Reading the interface between a nanobody and a YlxR domain

The surface this nanobody covers is mostly helical, bordered by strand and loop, and it mixes acidic, hydrophobic and basic side chains. It belongs to a YlxR domain-containing protein from an unclassified Frondihabitans.

Target sequence: MASLAPRAQGSSMKSVRTCIGTRTRAPRSSLLRVVARDGRVIADASATEPGRGAWLMPTMQAYETAVRRKAFRRALRLDAEPDTGDLLLYLQRHEQSVNNPNESSLP

Starting nanobody: QVQLQESGGGLVQPGGSLRLSCAASGFTFSDSDMRWYRQAPGEEREFVAFINADGSSTNYADSVKGRFTISRDNGKNTLYLQMNSLKPEDTAVYFCVATLSKIKVSWGQGTQVTVSS

Predicted structure:
């Protein structure tokens, strides 16, 4: 029991999570939490939404990789493939917000 | 080519109602999940409402639950937003959004809704 107490101060073990798209480990603060609501994947930028979450590098590359791997369904433990359109729209604002809002595409 | 044309916006007093329409063409409307988003001046675009392809499932932002109703008519390729009990905070440009694939969406040009006395 006492052998784990120094680990609790774990400043060297900051909260780290694995991106479900790229499988890269990164500090929690550098990742976007996502949750499922009514069959939809929602960006949870403040990481405060209740329920099961998963972590994603906030890039289109990670998003597309997660889509190809069907990682959202698996990580969020869903019975069916979820709609990811809201998450896609969220990511576009962070990568293409100054451009054409009527269309989005991968670079 | 994909086209989404919103209409029905305008100026309305607090407590009033508006019905927005979005006419869709250039894709298989009945296969697409649809959304309304809005953008108030100086704000980022925010989710308003969601409806899946066959209309069997809907979801709403907390700020509009009980006041707004999303619906669709797949026979007319049209998406709707009924907005009741409008508040000044609902003032925004409202956008129709179509999911064309897992990695592609299309936005309408938006329609202005202004709630002011």
């Amino acid at each position: 029991m006492a052998s784990l107490a120094p680990r609790a101060q774990g400043s060297s073990m900051k909260s780290v999570r694995t991106c479900i798209g790229t499988r890269t480990r990164a500090p929690r603060s550098s990742l976007l939490r996502v949750v499922a609501r009514d069959g939809r994947v929602i960006a949870d930028a403040s990481a405060t939404e209740p329920g099961r979450g998963a972590w994603l590098m906030p890039t289109m590359q990670a998003y597309e990789t997660a889509v190809r791997r069907k990682a959202f369904r698996r990580a969020l433990r869903l019975d069916a493939e979820p709609d990811t359109g809201d998450l896609l729209l969220y990511l576009q604002r962070h990568e293409q917000s100054v451009n054409n809002p009527n269309e989005s595409s991968l670079p | 080519q994909v086209q989404l044309q919103e209409s029905g916006g305008g100026l309305v007093q607090p407590g009033g109602s508006l019905r927005l329409s979005c006419a869709a063409s250039g894709f298989t409307f009945s296969d697409s999940d649809m959304r309304w988003y809005r953008q108030a001046p100086g704000e980022e675009r925010e989710f308003v409402a969601f409806i899946n392809a066959d209309g069997s499932s809907t979801n709403y932002a907390d700020s509009v639950k009980g006041r707004f109703t999303i619906s669709r008519d797949n026979g007319k390729n049209t998406l709707y937003l009924q907005m009741n009990s409008l508040k000044p905070e609902d003032t925004a440009v409202y956008f129709c959004v179509a999911t064309l694939s897992k990695i592609k969406v299309s936005w309408g040009q938006g329609t202005q809704v202004t709630v002011s006395s």

Every structure and binding outcome here is computed, not measured. Residues are numbered sequentially along each chain.

At the start, the binder's Arg35 in CDR1 forms salt bridges with target Asp83 and Asp86. Binder Tyr37, Val97, Val105 and Trp107 gather around target Leu89, while binder Phe47 and Asn59 lie against target Arg40. Each variant is made from the template, the best design so far, which is initially this starting nanobody.

Does mutating Asp33 to Glu, Arg35 to Tyr and Val105 to Leu leave the binder's affinity intact?

Prediction: No, affinity drops. In the template, Asp33 sits near target Asp83, Arg35 makes its salt bridges, and Val105 touches target Leu88 and Leu89. The variant cannot be placed reliably on the target. Removing a positive charge while keeping a negative one is a plausible cause, but the three mutations cannot be separated.

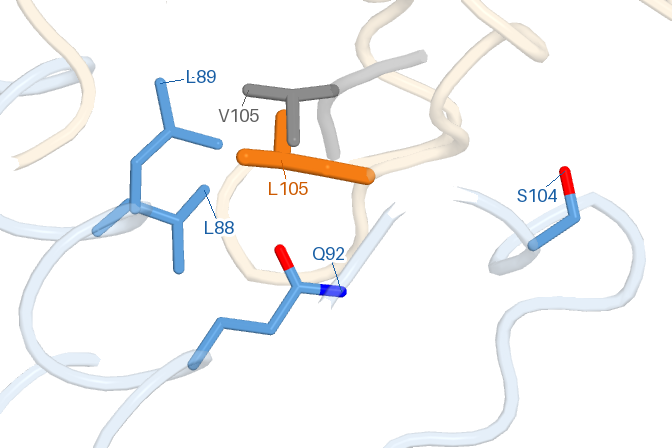
Binder Val105 to Leu near target Leu88, Leu89 and Gln92, with the old side chain gray, the new one orange and target residues blue. Throughout, dashed lines are the polar contacts of just the one model drawn; a bond that most other predictions lack is treated as absent in the text.

What do Arg35 to Tyr, Asn59 to Tyr and Ser106 to Leu do to the interaction?

Prediction: They loosen it, and no dependable bound arrangement emerges. Binder Ser106 has no steady contact to lose, whereas Asn59 touches target Arg40. Tyrosine at 35 is neutral and cannot replace the salt bridges, which may contribute.

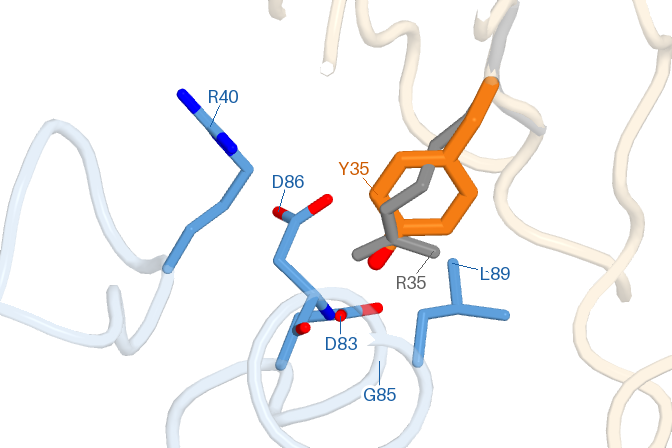
Binder Arg35 to Tyr, overlaid on the template's pose, with target Asp83, Gly85 and Asp86.

Is there any binding benefit from Asp33 to Asn, Arg35 to Tyr and Ile103 to Leu?

Prediction: None, the combination is a liability. Binder Ile103 originally rests against target Glu64, but the new contacts are too uncertain to describe. The variants so far all lose Arg35, which makes it a suspect and says little about the accompanying mutations.

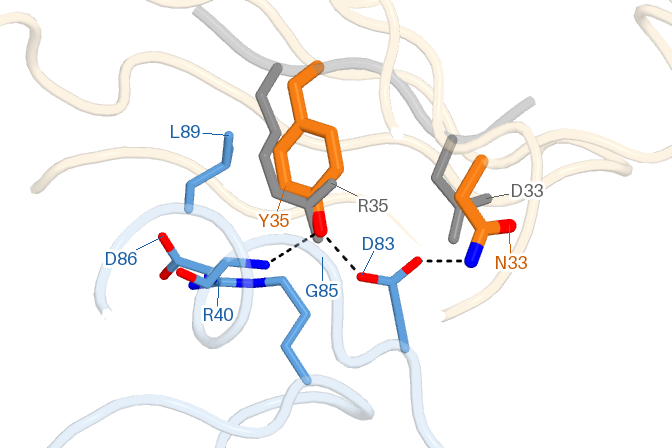
Binder Arg35 to Tyr and Asp33 to Asn, with target Arg40, Asp83 and Asp86.

How does the Ile103 to Val variant bind compared with the template?

Prediction: It binds much as the template does. Valine is one carbon smaller and still reaches target Glu64, so that carbon seems dispensable at this CDR3 position. The mutation is not kept.

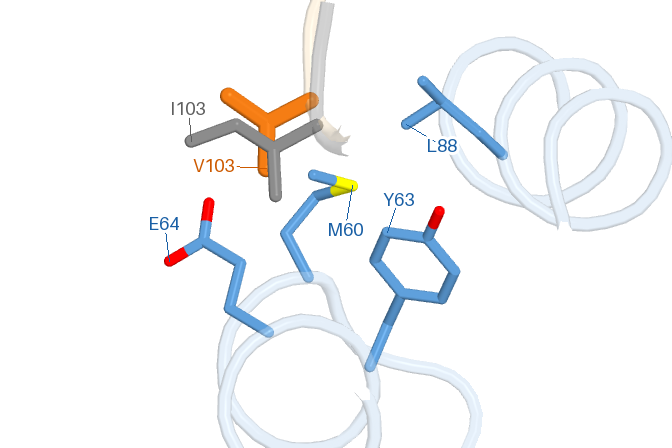
Binder Ile103 to Val, with target Met60, Tyr63, Glu64 and Leu88.

Does Lys104 to Phe make this binder stickier?

Prediction: No, less sticky. This CDR3 lysine only grazes target Leu88, yet replacing it with an aromatic ring leaves the binder without a convincing placement. The contacts do not explain the loss.

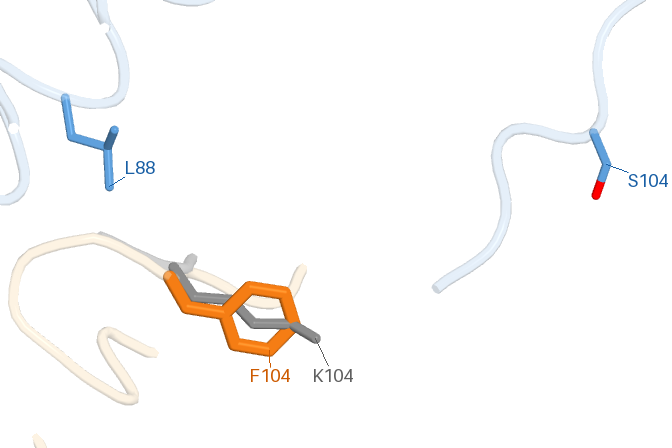
Binder Lys104 to Phe, with target Leu88 and Ser104.

Does Lys102 to Thr leave affinity intact?

Prediction: Yes, affinity holds. Both residues hydrogen-bond through the backbone to target Tyr63 and lean on target Val67, and binder Asn59 gains a contact with target Asp38. A backbone bond needs no particular side chain, which probably explains the tolerance. The template keeps its lysine.

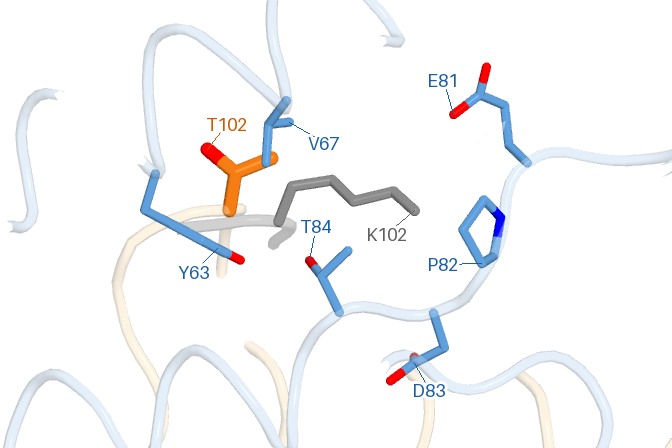
Binder Lys102 to Thr, with target Tyr63, Val67 and Glu81 through Thr84.

What happens to the interaction with Asp33 to Leu, Ile103 to Leu and Ser106 to Val?

Prediction: It loosens, and the binder's position becomes uncertain. Leucine at 33 would offer target Asp83 no polar partner, and leucine at 103 changes the shape facing target Glu64. Either could matter, as could the valine.

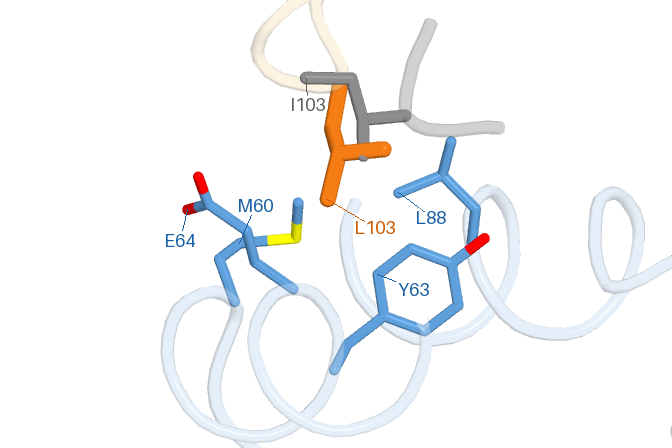
Binder Ile103 to Leu, with target Met60, Tyr63, Glu64 and Leu88.

Does Phe50 to Gln bring any binding benefit?

Prediction: None, it does harm. Phe50 in CDR2 only brushes target Asp83, but with glutamine there is no trustworthy model of the complex. The ring may support neighbouring binder side chains in a way that a flexible amide cannot.

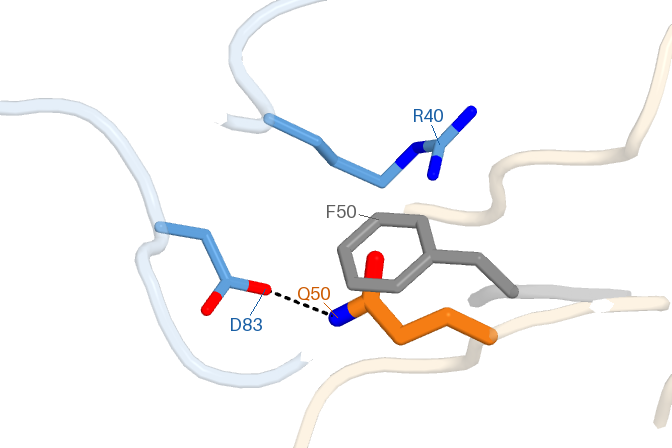
Binder Phe50 to Gln, with target Arg40 and Asp83.

How does the Asp33 to Asn variant compare with the template?

Prediction: It binds far more tightly. Aspartate puts a negative charge close to target Asp83, whereas asparagine, similar in size but neutral, hydrogen-bonds to it. Binder Asn59 also picks up target Asp38. The gain most likely comes from turning repulsion into attraction. This variant becomes the template.

The same mutation appears earlier alongside Arg35 to Tyr and Ile103 to Leu, so a losing combination can hide a useful change.

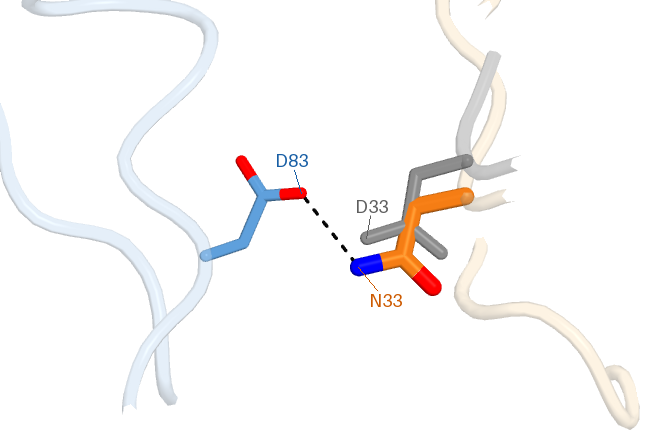
Binder Asp33 to Asn beside target Asp83.

Does Thr99 to Ile make the binder stickier?

Prediction: No, about equally sticky. Threonine hardly reaches target Asp83, while isoleucine settles against target Gly85, Leu88 and Leu89. Binder Ile103 also gains target Met60, but binder Lys102 loses its backbone hydrogen bond to target Tyr63. These changes may cancel out, and the template is unchanged.

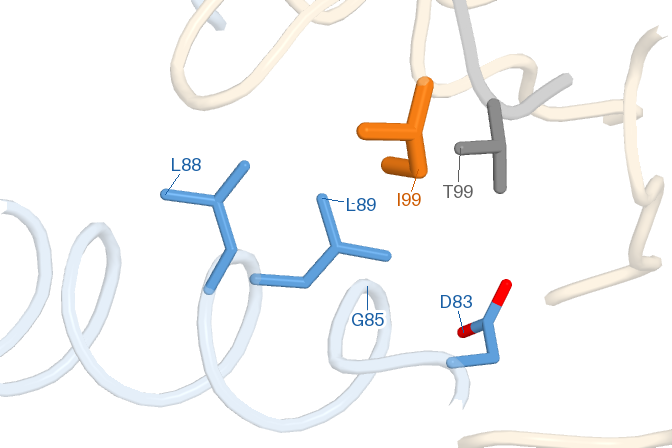
Binder Thr99 to Ile, with target Asp83, Gly85, Leu88 and Leu89.

Is affinity intact after Arg35 to Lys?

Prediction: No, it drops sharply. Arginine pairs with both target Asp83 and Asp86 and lies against target Gly85, while the lysine variant finds no reliable fit. Positive charge alone seems insufficient. Arginine's longer reach and broad guanidinium group probably let it span both carboxylates.

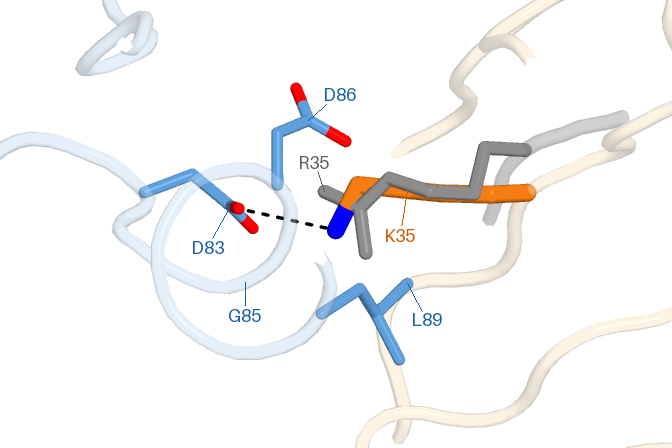
Binder Arg35 to Lys, with target Asp83, Gly85, Asp86 and Leu89.

What do Arg35 to Val, Ile103 to Met and Val105 to Tyr do to the interaction?

Prediction: They loosen it greatly, leaving no clear bound position. Valine cannot form the salt bridges, tyrosine adds bulk where binder Val105 meets target Leu89, and methionine replaces the side chain facing target Glu64. Losing arginine may be enough to explain the result, so the other two mutations remain unjudged.

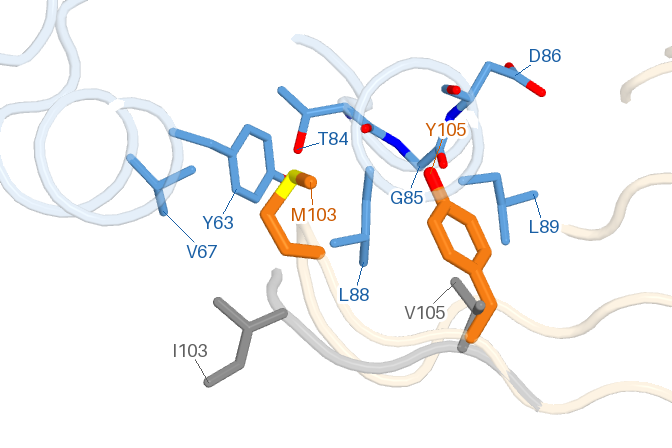
Binder Ile103 to Met and Val105 to Tyr, overlaid on the template's pose, with target Tyr63, Val67, Leu88 and Leu89.

Is there any benefit from Asp31 to Ser, Thr99 to Ser and Ile103 to Thr?

Prediction: Yes, binding improves. Binder position 31 has no steady target contact before or after. Ser99 lightly touches target Asp83, as threonine does, and also Gly85. Thr103 trades packing against target Glu64 for glancing contacts with target Tyr63, Glu64, Leu88 and Gln92.

These contacts offer no clear explanation. Less negative charge on the binder may suit an acidic site, but no single mutation can take the credit. All three join Asn33 in the new template.

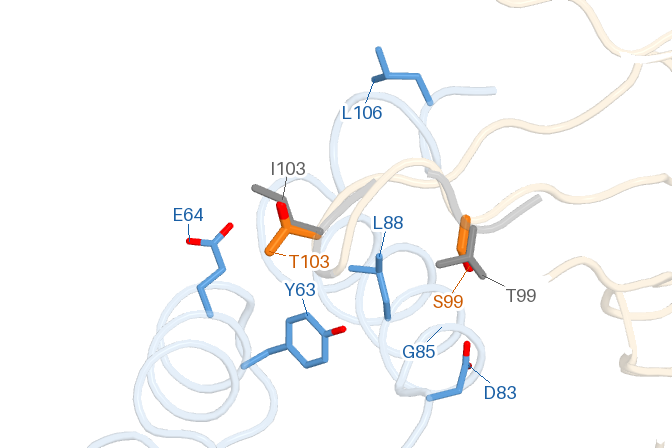
Binder Ile103 to Thr and Thr99 to Ser, with target Tyr63, Glu64, Asp83, Gly85 and Leu88.

How does the Arg35 to Asn variant bind relative to this template?

Prediction: It binds far more weakly, with no credible placement. Short, neutral asparagine cannot reproduce arginine's salt bridges to target Asp83 and Asp86, which is the likely cause.

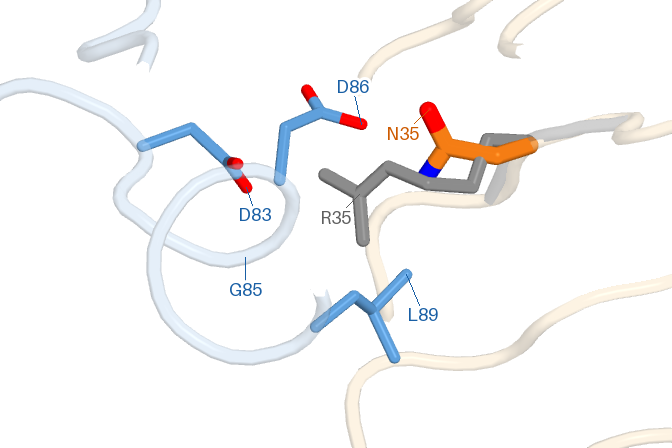
Binder Arg35 to Asn, overlaid on the template's pose, with target Asp83, Gly85, Asp86 and Leu89.

Does Asn59 to Tyr make the binder stickier?

Prediction: No, less sticky. Both side chains sit against target Asp38 and Arg40, but only asparagine hydrogen-bonds to Arg40. The larger ring apparently fails to make up for that bond.

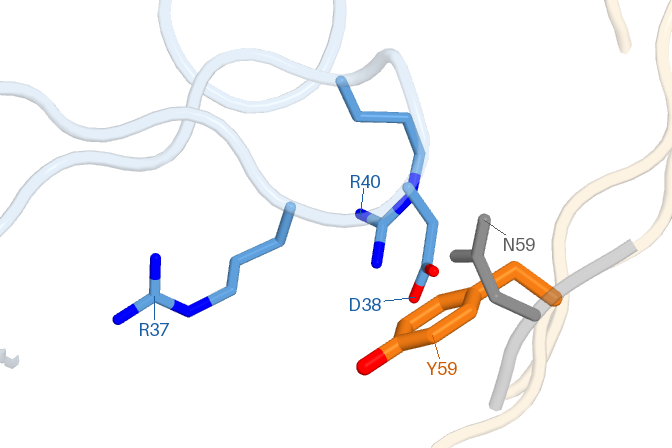
Binder Asn59 to Tyr, with target Arg37, Asp38 and Arg40.

Does Arg35 to Lys leave affinity intact in the current template?

Prediction: No, it again falls steeply, and the complex cannot be modelled with confidence. The newer mutations do not appear to lessen the dependence on arginine bridging target Asp83 and Asp86.

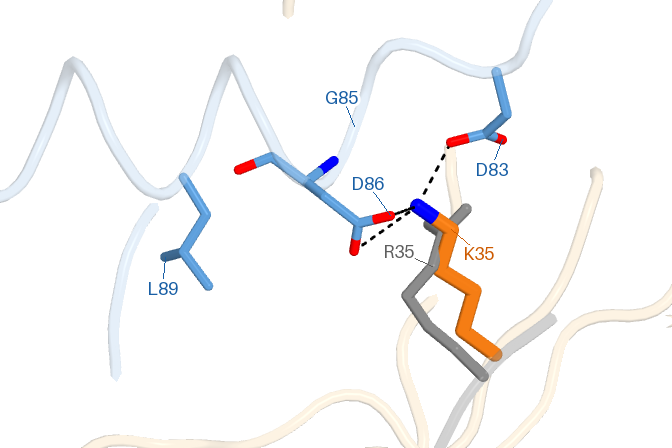
Binder Arg35 to Lys, with target Asp83, Gly85, Asp86 and Leu89.

What do Asn33 to Tyr, Thr103 to Arg and Lys104 to Tyr do to the interaction?

Prediction: They loosen it greatly. Binder Arg103 gains a salt bridge with target Glu64, and Tyr104 meets target Ser105 instead of skimming target Leu88. However, binder Tyr33 rests on target Asp83 without the hydrogen bond, and binder Glu44 loses its salt bridge with target Arg93. The losses probably outweigh the gains, though no mutation is tested alone.

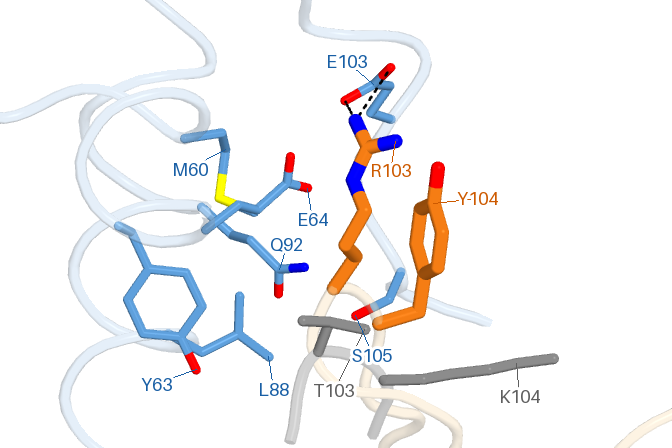
Binder Thr103 to Arg and Lys104 to Tyr, with target Tyr63, Glu64, Leu88 and Ser105.

The best design carries Asp31 to Ser, Asp33 to Asn, Thr99 to Ser and Ile103 to Thr. It is predicted to bind far better than the starting nanobody, with a confidently modelled interface.

Final nanobody: QVQLQESGGGLVQPGGSLRLSCAASGFTFSSSNMRWYRQAPGEEREFVAFINADGSSTNYADSVKGRFTISRDNGKNTLYLQMNSLKPEDTAVYFCVASLSKTKVSWGQGTQVTVSS

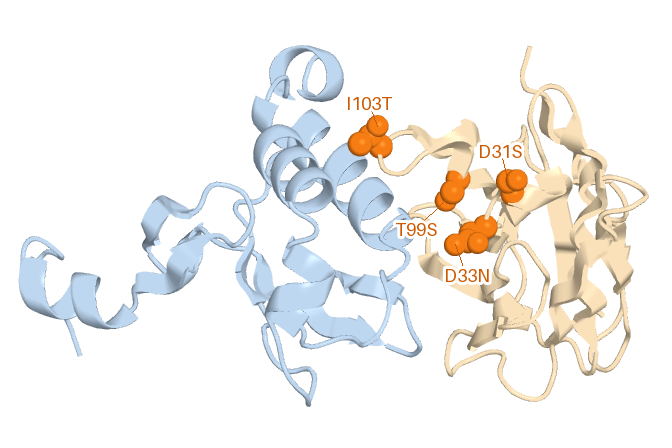
The whole final complex, with the target pale blue, the binder pale orange and the side chains that differ from the start as orange spheres.

Against this target, the predictions favor a binder with arginine at 35, spanning target Asp83 and Asp86, and a small, neutral hydrogen-bond donor, asparagine, at 33. Around them, binder Tyr37, Val97, Val105 and Trp107 provide hydrophobic cover for target Leu89, with Tyr37 also hydrogen-bonding to target Asp86. Binder Phe47, Phe50 and Asn59 offer target Arg40 aromatic packing and a hydrogen bond, binder Glu44 pairs with target Arg93, and binder Lys102 makes a backbone hydrogen bond to target Tyr63. Binder positions 99, 102 and 103 tolerate some change. The predictions argue against replacing Arg35, even with lysine, placing negative charge beside target Asp83, swapping Phe50 for glutamine, or introducing aromatic rings at binder positions 59 and 104.